# An antibody against a charged helical surface of a Sel1 repeat protein

A helical surface that mixes acidic, basic and nonpolar side chains poses a problem of compromise: a partner has to cover the hydrocarbon without stranding the neighboring charges away from water. Here that surface belonged to a Sel1 repeat family protein from Pseudomonadota, and the partner was an antibody Fv.

Target sequence: MLTSVENQLPLPTAESTGDELFKMGLLYSTGQGGAPLDYVSAHMMFNLAAMRGSVEAKVYRKELSQEMASDEVAEAQRQAREWLAHG

Starting antibody: VH: QVQLQQSGPGLVKPSQTLSLTCAISGDSVSNALNEWNWIRQSPSRGLEWLGRIYYRKSWKNDYALSVKSRITINPDTSKNQFSLQLNSVTPEDTAVYYCARDKWDFLILSTIWGQGTLVTVSS VL: DIQMTQSPSSLSASVGDRVTITCRASQTVGLLLAWYQQKPGKAPKLLIYAANNLQSGVPSRFSGSGSGTDFTLTISSLQPEDFATYYCQQQPGPYTFGQGTKVEIK

This is the structural model for those sequences.
Amino acid sequence: MLTSVENQLPLPTAESTGDELFKMGLLYSTGQGGAPLDYVSAHMMFNLAAMRGSVEAKVYRKELSQEMASDEVAEAQRQAREWLAHG
Amino acid sequence: QVQLQQSGPGLVKPSQTLSLTCAISGDSVSNALNEWNWIRQSPSRGLEWLGRIYYRKSWKNDYALSVKSRITINPDTSKNQFSLQLNSVTPEDTAVYYCARDKWDFLILSTIWGQGTLVTVSS
Amino acid sequence: DIQMTQSPSSLSASVGDRVTITCRASQTVGLLLAWYQQKPGKAPKLLIYAANNLQSGVPSRFSGSGSGTDFTLTISSLQPEDFATYYCQQQPGPYTFGQGTKVEIK
Repeated sequence: MLTSVENQLPLPTAESTGDELFKMGLLYSTGQGGAPLDYVSAHMMFNLAAMRGSVEAKVYRKELSQEMASDEVAEAQRQAREWLAHG
Repeated sequence: QVQLQQSGPGLVKPSQTLSLTCAISGDSVSNALNEWNWIRQSPSRGLEWLGRIYYRKSWKNDYALSVKSRITINPDTSKNQFSLQLNSVTPEDTAVYYCARDKWDFLILSTIWGQGTLVTVSS
Repeated sequence: DIQMTQSPSSLSASVGDRVTITCRASQTVGLLLAWYQQKPGKAPKLLIYAANNLQSGVPSRFSGSGSGTDFTLTISSLQPEDFATYYCQQQPGPYTFGQGTKVEIK
């Protein structure tokens, strides 16, 4: 496992739990914790969190989608799949 | 009910351009959740993905390296269609050509394929 | 490009047999691998996406497993309608397909 020392933005790792990914999604959805306000990144994190068992992420993903353009939702899903392919 | 209907000539002479059209009913070519693909199949080369287009604020395309210099895939939003153009064909481009829609909901994938068009490249 | 290698290229089996087909990618594809079934004269039909998720309407005797580079399609009890050629494909692209595995009934 390679460790990245890039910035203070919350970034998922292969060991991130569903709860940790959910909390990262919350930071991007509100622009808190050093994260920019970024609905695409938040939605991406909620997708990954839901896959890892976060029930709350499913609810927040649905609610966030209502505030996003359809191409933004599609991009968030694509980014989540890309992360899963490369890890 | 989503359906893909292919049209285009089945015989193309070497060095000419292969052109096919895929008409869409029951969905929109511009729906951002959809990715619109062309795939071909021959006995000697098997299934070969050629490329795709999809919409993300603007139209995006990805092409297979093997055909990248010769291929163009275009949407036609007014007719709800997308097309394949493959330039400078040779007999090695003889295949059954398919259009296909991939629709994603995160990891959940739904696919619809056209009926297939045999295109023969021959003098 | 990622090369996808299937094994075996063909097999013969009886109704009721357990059939296993493998697929190996030349580089990791994570979980992003699909399995297709194709019968003569028809377009391929998606069976399994993201390694182990059955497409709607696919019988439960089909299952997928694996991650990274090594993947398996299993038919737990072969039925007469399962006579077909099976392909793996890496997702979401650039797509590459395996060469196919033809399943023949004895």

All structures and outcomes were computed, and none was confirmed by experiment. Numbering is sequential along each chain, and antibody residues are marked heavy-chain or light-chain.

In the starting model, the first two heavy-chain loops, CDR-H1 and CDR-H2, met target D71, A74 and E75. CDR-H3 lay farther along, around target N47, M51, Q77, A80, R81 and L84, with the light chain beside target R81 and A85.

## Heavy-chain R56D

The candidate carrying R56D in CDR-H2 scored below the starting design. Arginine had rested against target D71, A74 and E75, forming a salt bridge with E75. The variant could not be placed reliably, so its contacts were unknown, but aspartate would plausibly be repelled by this acidic patch.

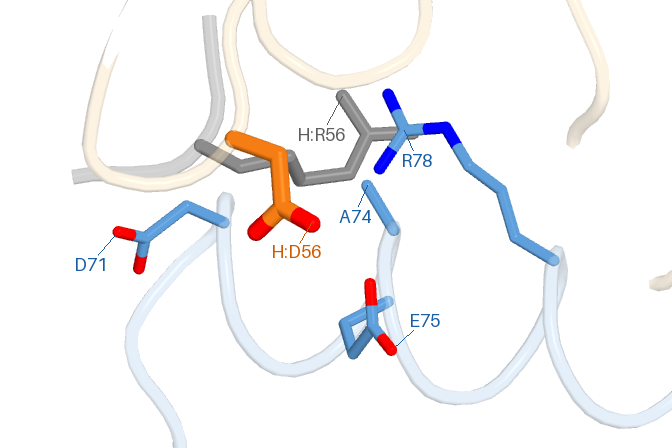
Heavy-chain R56D, with the old side chain in gray, the new one in orange, and target D71, A74, E75 and R78 in blue. Throughout, dashed lines are the polar contacts of just the one model drawn; the discussion ignores those that don't recur across predictions.

## Heavy-chain D105S

With D105S in CDR-H3, the antibody scored far below the starting design. The aspartate had only grazed target Q77, and the serine variant yielded no dependable arrangement of the complex. So slight a contact did not explain so large a loss.

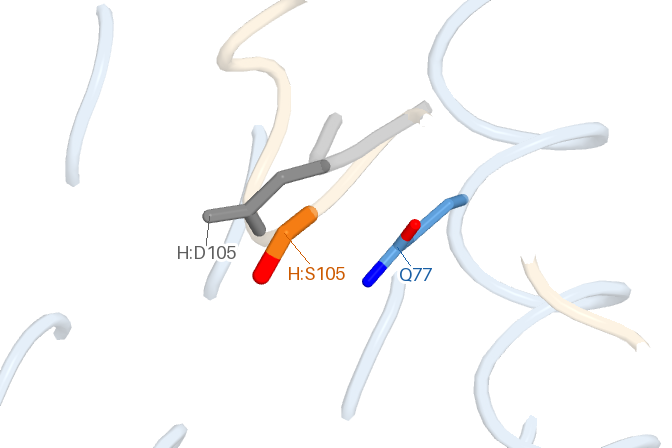
Heavy-chain D105S beside target Q77.

## Heavy-chain L33Y

The CDR-H1 substitution L33Y scored far above the starting design, making this the best design so far. Leucine had contacted target A74, whereas tyrosine also covered S70 and V73. Its broad ring probably suited the shallow surface formed by these small side chains. Nearby, heavy-chain Y54 came against target R78, and heavy-chain R56 gained a hydrogen bond to the backbone of target A74.

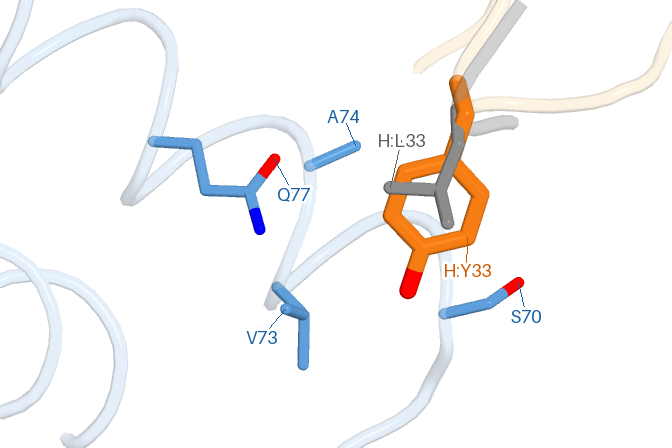
Heavy-chain L33Y with target S70, V73, A74 and Q77.

## Heavy-chain D105T

Added to the L33Y design, D105T scored far below it. Threonine, like aspartate, only brushed target Q77, but the surroundings of target R81 changed. That arginine lost its backbone hydrogen bond with heavy-chain F106 and its packing with heavy-chain L107, while the positive charge of heavy-chain R56 drew close. A new backbone hydrogen bond between light-chain G30 and target A85 evidently did not compensate.

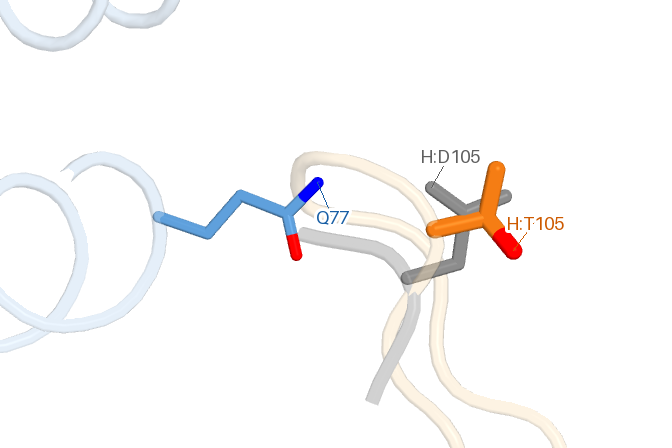
Heavy-chain D105T beside target Q77.

## Heavy-chain F106L

Substituting F106L in CDR-H3 gave a candidate that scored below the best design so far. Phenylalanine had nestled among target N47, M51, Q77, A80, R81 and L84. Leucine preserved the backbone hydrogen bonds to Q77 and R81 but gave up packing against A80, R81 and L84. The larger ring apparently spanned this largely nonpolar patch more completely.

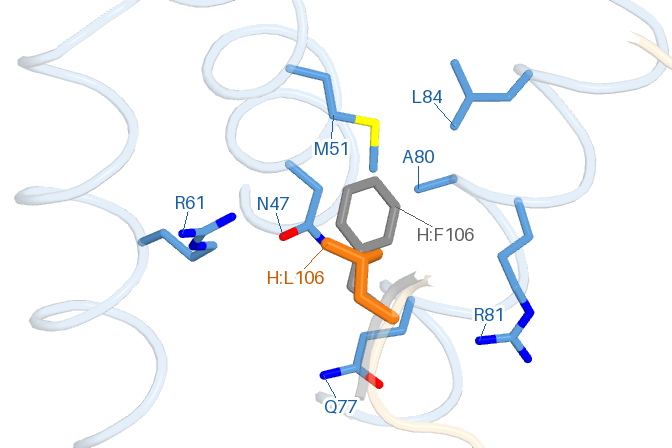
Heavy-chain F106L among target N47, M51, Q77, A80, R81 and L84.

## Heavy-chain D105V

The D105V candidate scored far below the best design so far. Valine kept the same marginal contact with target Q77, so direct contacts offered no explanation. Serine, threonine and valine differ in polarity and branching, but all lack a carboxylate. That group may have helped hold CDR-H3 in shape.

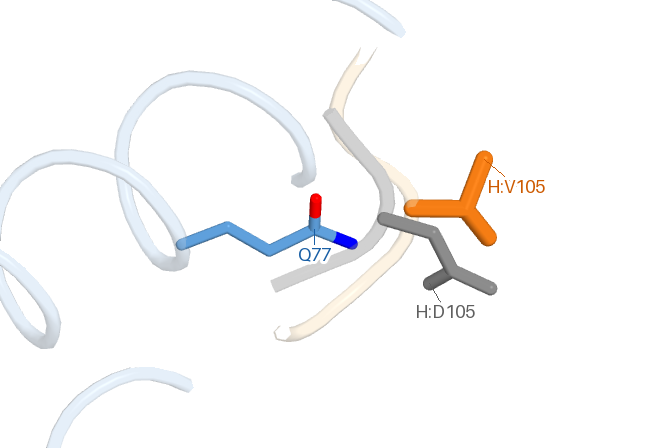
Heavy-chain D105V beside target Q77.

## Heavy-chain E35A

With E35A in CDR-H1, the design scored far below the best so far. Glutamate had formed a salt bridge with target R81, and the alanine variant could not be positioned with confidence. A methyl group cannot balance an arginine's charge, so the missing ion pair was a likely cause.

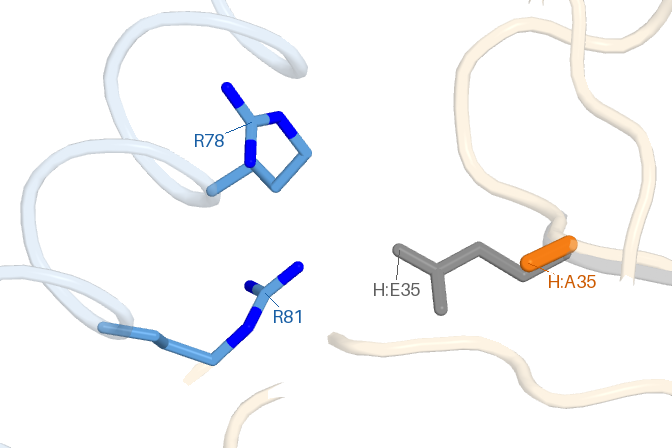
Heavy-chain E35A laid onto the earlier design's pose, with target R78 and R81.

## Light-chain V29A

V29A in CDR-L1 scored about level with the best design so far and was not retained. Both valine and alanine merely skimmed target A85, suggesting that the extra methyl groups contributed little. Light-chain P92 gained contact with target E82, without evident benefit.

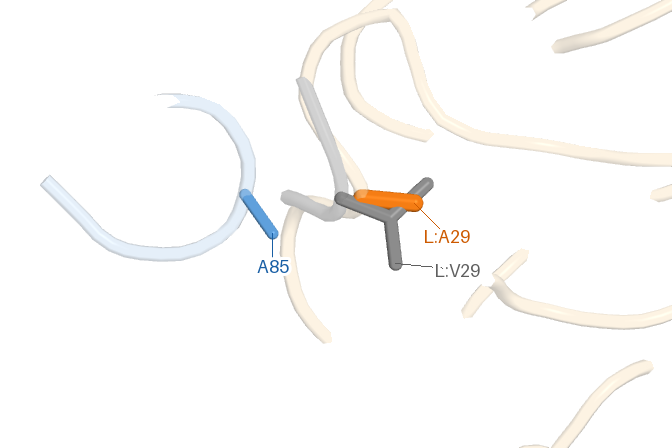
Light-chain V29A beside target A85.

## Heavy-chain Y54R

The CDR-H2 candidate Y54R scored about the same as the best design so far, and tyrosine stayed. Either side chain lay against target R78, although arginine also brought a like charge close. Arginines can stack their flat guanidinium groups, which might explain the tolerance.

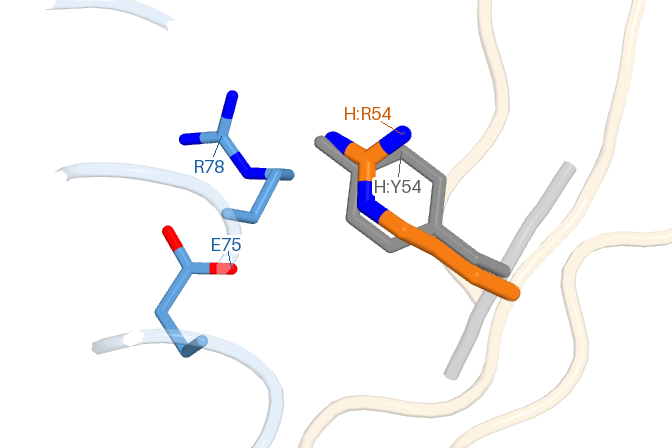
Heavy-chain Y54R with target E75 and R78.

## Heavy-chain L107V

L107V in CDR-H3 scored above the best design so far and was carried forward with heavy-chain L33Y. Leucine had pressed against target M51, R81 and L84, which the shorter valine scarcely reached. Meanwhile, heavy-chain D105 gained a hydrogen bond to target Q77, although heavy-chain R56 approached the like charge of target R78. Reduced bulk may have let the loop settle more favorably.

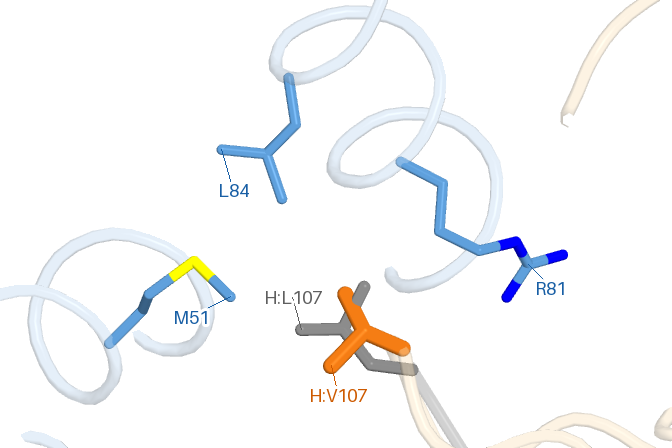
Heavy-chain L107V with target M51, R81 and L84.

## Heavy-chain R56Y

Built on the design bearing L33Y and L107V, R56Y scored above it and became the best design so far. The substitution gave up arginine's salt bridge with target E75 and hydrogen bond to the A74 backbone, but also removed a positive charge near target R78. Tyrosine lay along target D71, E72 and E75.

Elsewhere, heavy-chain E35 gained a salt bridge with target R78, while heavy-chain A32 met target S70 and heavy-chain Y55 met target D71. Taken with the aspartate result, this suggested that a neutral ring suited a position flanked by charges of both signs.

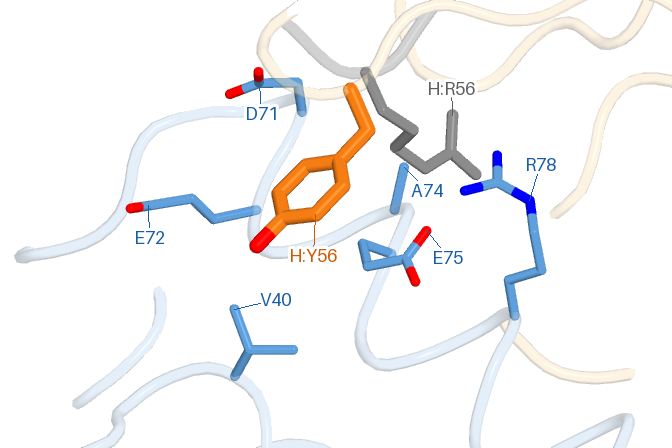
Heavy-chain R56Y with target D71, E72, A74, E75 and R78.

## Heavy-chain K57H

K57H in CDR-H2 scored on a par with the best design so far and was set aside. Histidine kept the backbone hydrogen bond to target D71 and added a hydrogen bond to target E72. Such a bond may gain little when it merely replaces one with water.

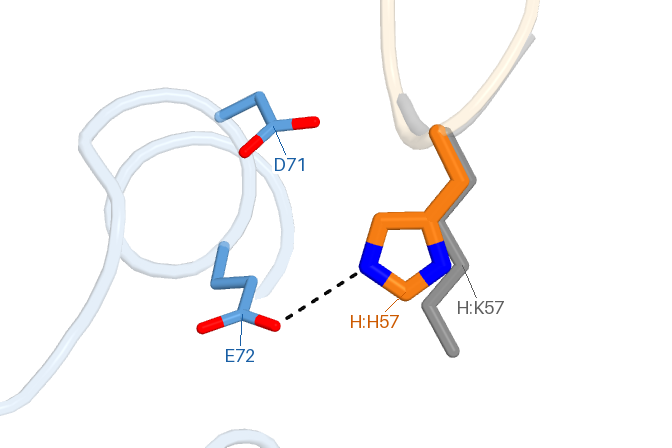
Heavy-chain K57H with target D71 and E72.

## Heavy-chain W104Y

The CDR-H3 substitution W104Y scored roughly even with the best design so far, so tryptophan remained. Both rings lay against target R81. Aromatic faces pair well with arginine, and the smaller ring apparently sufficed.

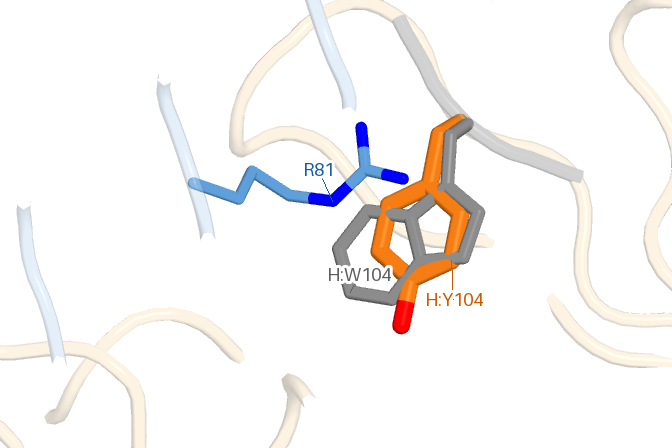
Heavy-chain W104Y beside target R81.

## Heavy-chain A32E

With A32E in CDR-H1, the candidate scored below the best design so far. Alanine had fitted against target S70 and D71. Glutamate hydrogen-bonded to S70 but set its acidic side chain against D71. Heavy-chain Y33 exchanged contact with target S70 for Q77, and heavy-chain Y55 lost target D71.

Added bulk and charge probably disturbed the local fit. A new salt bridge from heavy-chain R52 to target E82 and contact between light-chain P92 and target R81 did not make up the difference.

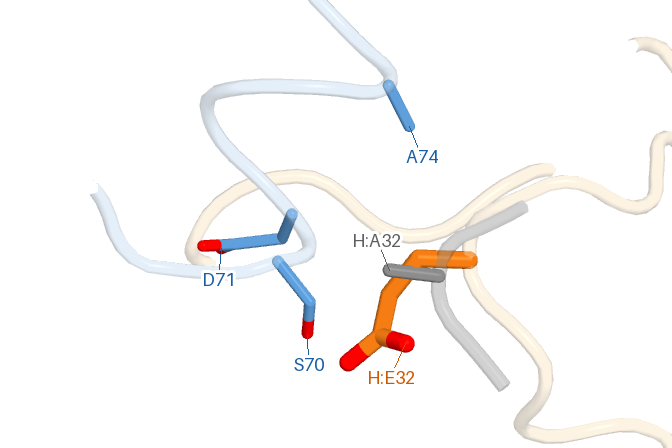
Heavy-chain A32E with target S70, D71 and A74.

## Light-chain V29T

V29T scored neither clearly above nor below the best design so far and was not adopted. Threonine, like valine, hardly reached target A85. Together with the alanine result, this suggested a peripheral position indifferent to modest changes in size or polarity.

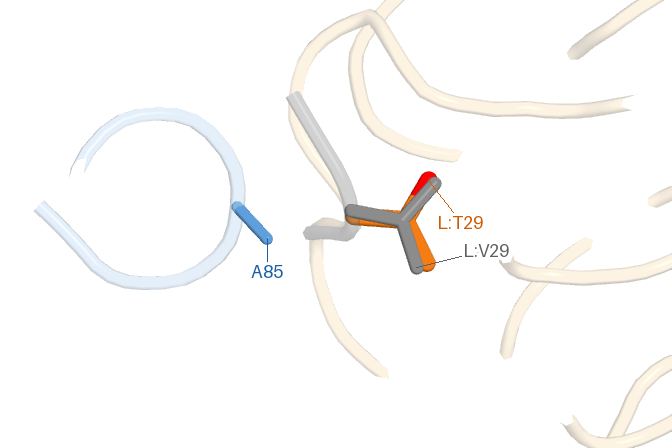
Light-chain V29T beside target A85.

## Heavy-chain Y55L

The Y55L candidate in CDR-H2 scored about level with the best design so far, which stayed unchanged. Leucine retained only a trace of tyrosine's contact with target D71, and heavy-chain A32 parted from target S70. Those contacts appeared dispensable.

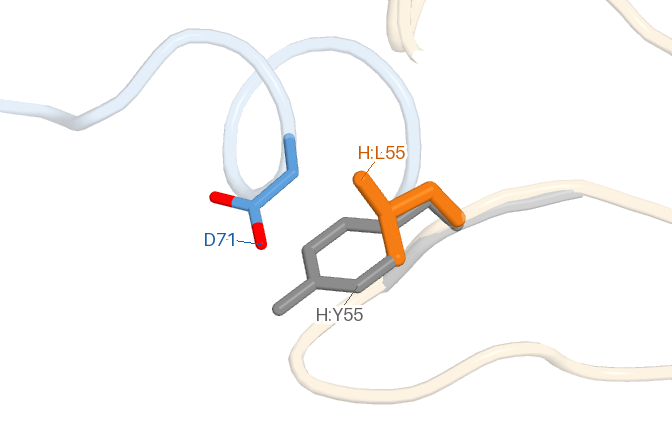
Heavy-chain Y55L beside target D71.

## Heavy-chain L33Y, R56Y and L107V together

The best design overall combined heavy-chain L33Y, R56Y and L107V. It scored far above the starting antibody, and its interface was predicted with confidence.

Final antibody: VH: QVQLQQSGPGLVKPSQTLSLTCAISGDSVSNAYNEWNWIRQSPSRGLEWLGRIYYYKSWKNDYALSVKSRITINPDTSKNQFSLQLNSVTPEDTAVYYCARDKWDFVILSTIWGQGTLVTVSS VL: DIQMTQSPSSLSASVGDRVTITCRASQTVGLLLAWYQQKPGKAPKLLIYAANNLQSGVPSRFSGSGSGTDFTLTISSLQPEDFATYYCQQQPGPYTFGQGTKVEIK

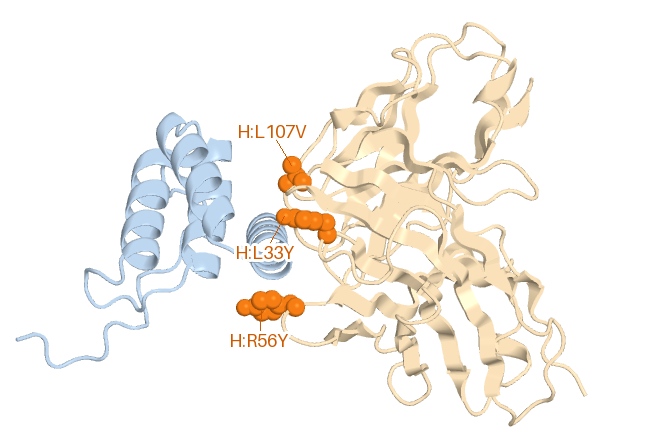
The final complex, with the target in pale blue, the antibody in pale orange, and the side chains changed from the start as orange spheres.

## What the target asked of a binder

Along target S70 to E75, the predictions favored broad, neutral side chains: tyrosine at heavy-chain 33 and 56, with a small alanine at heavy-chain 32. Around target R78 and R81, they favored the opposing charge of heavy-chain E35 and accepted either tryptophan or tyrosine at heavy-chain 104.

At the patch around target M51 and L84, the preferred arrangement was the large ring of heavy-chain F106 beside the compact heavy-chain V107, which rested against M51 in the final model. Heavy-chain D105 was strongly preferred to every replacement tried, despite its modest contact with target Q77. Heavy-chain 54, 55 and 57 and light-chain 29 tolerated the substitutions tested, without clear gain.

The predictions argued against placing acids at heavy-chain 32 or 56 near target D71, trading the ring of heavy-chain F106 for leucine, and, most strongly, removing the carboxylate of heavy-chain E35 or D105.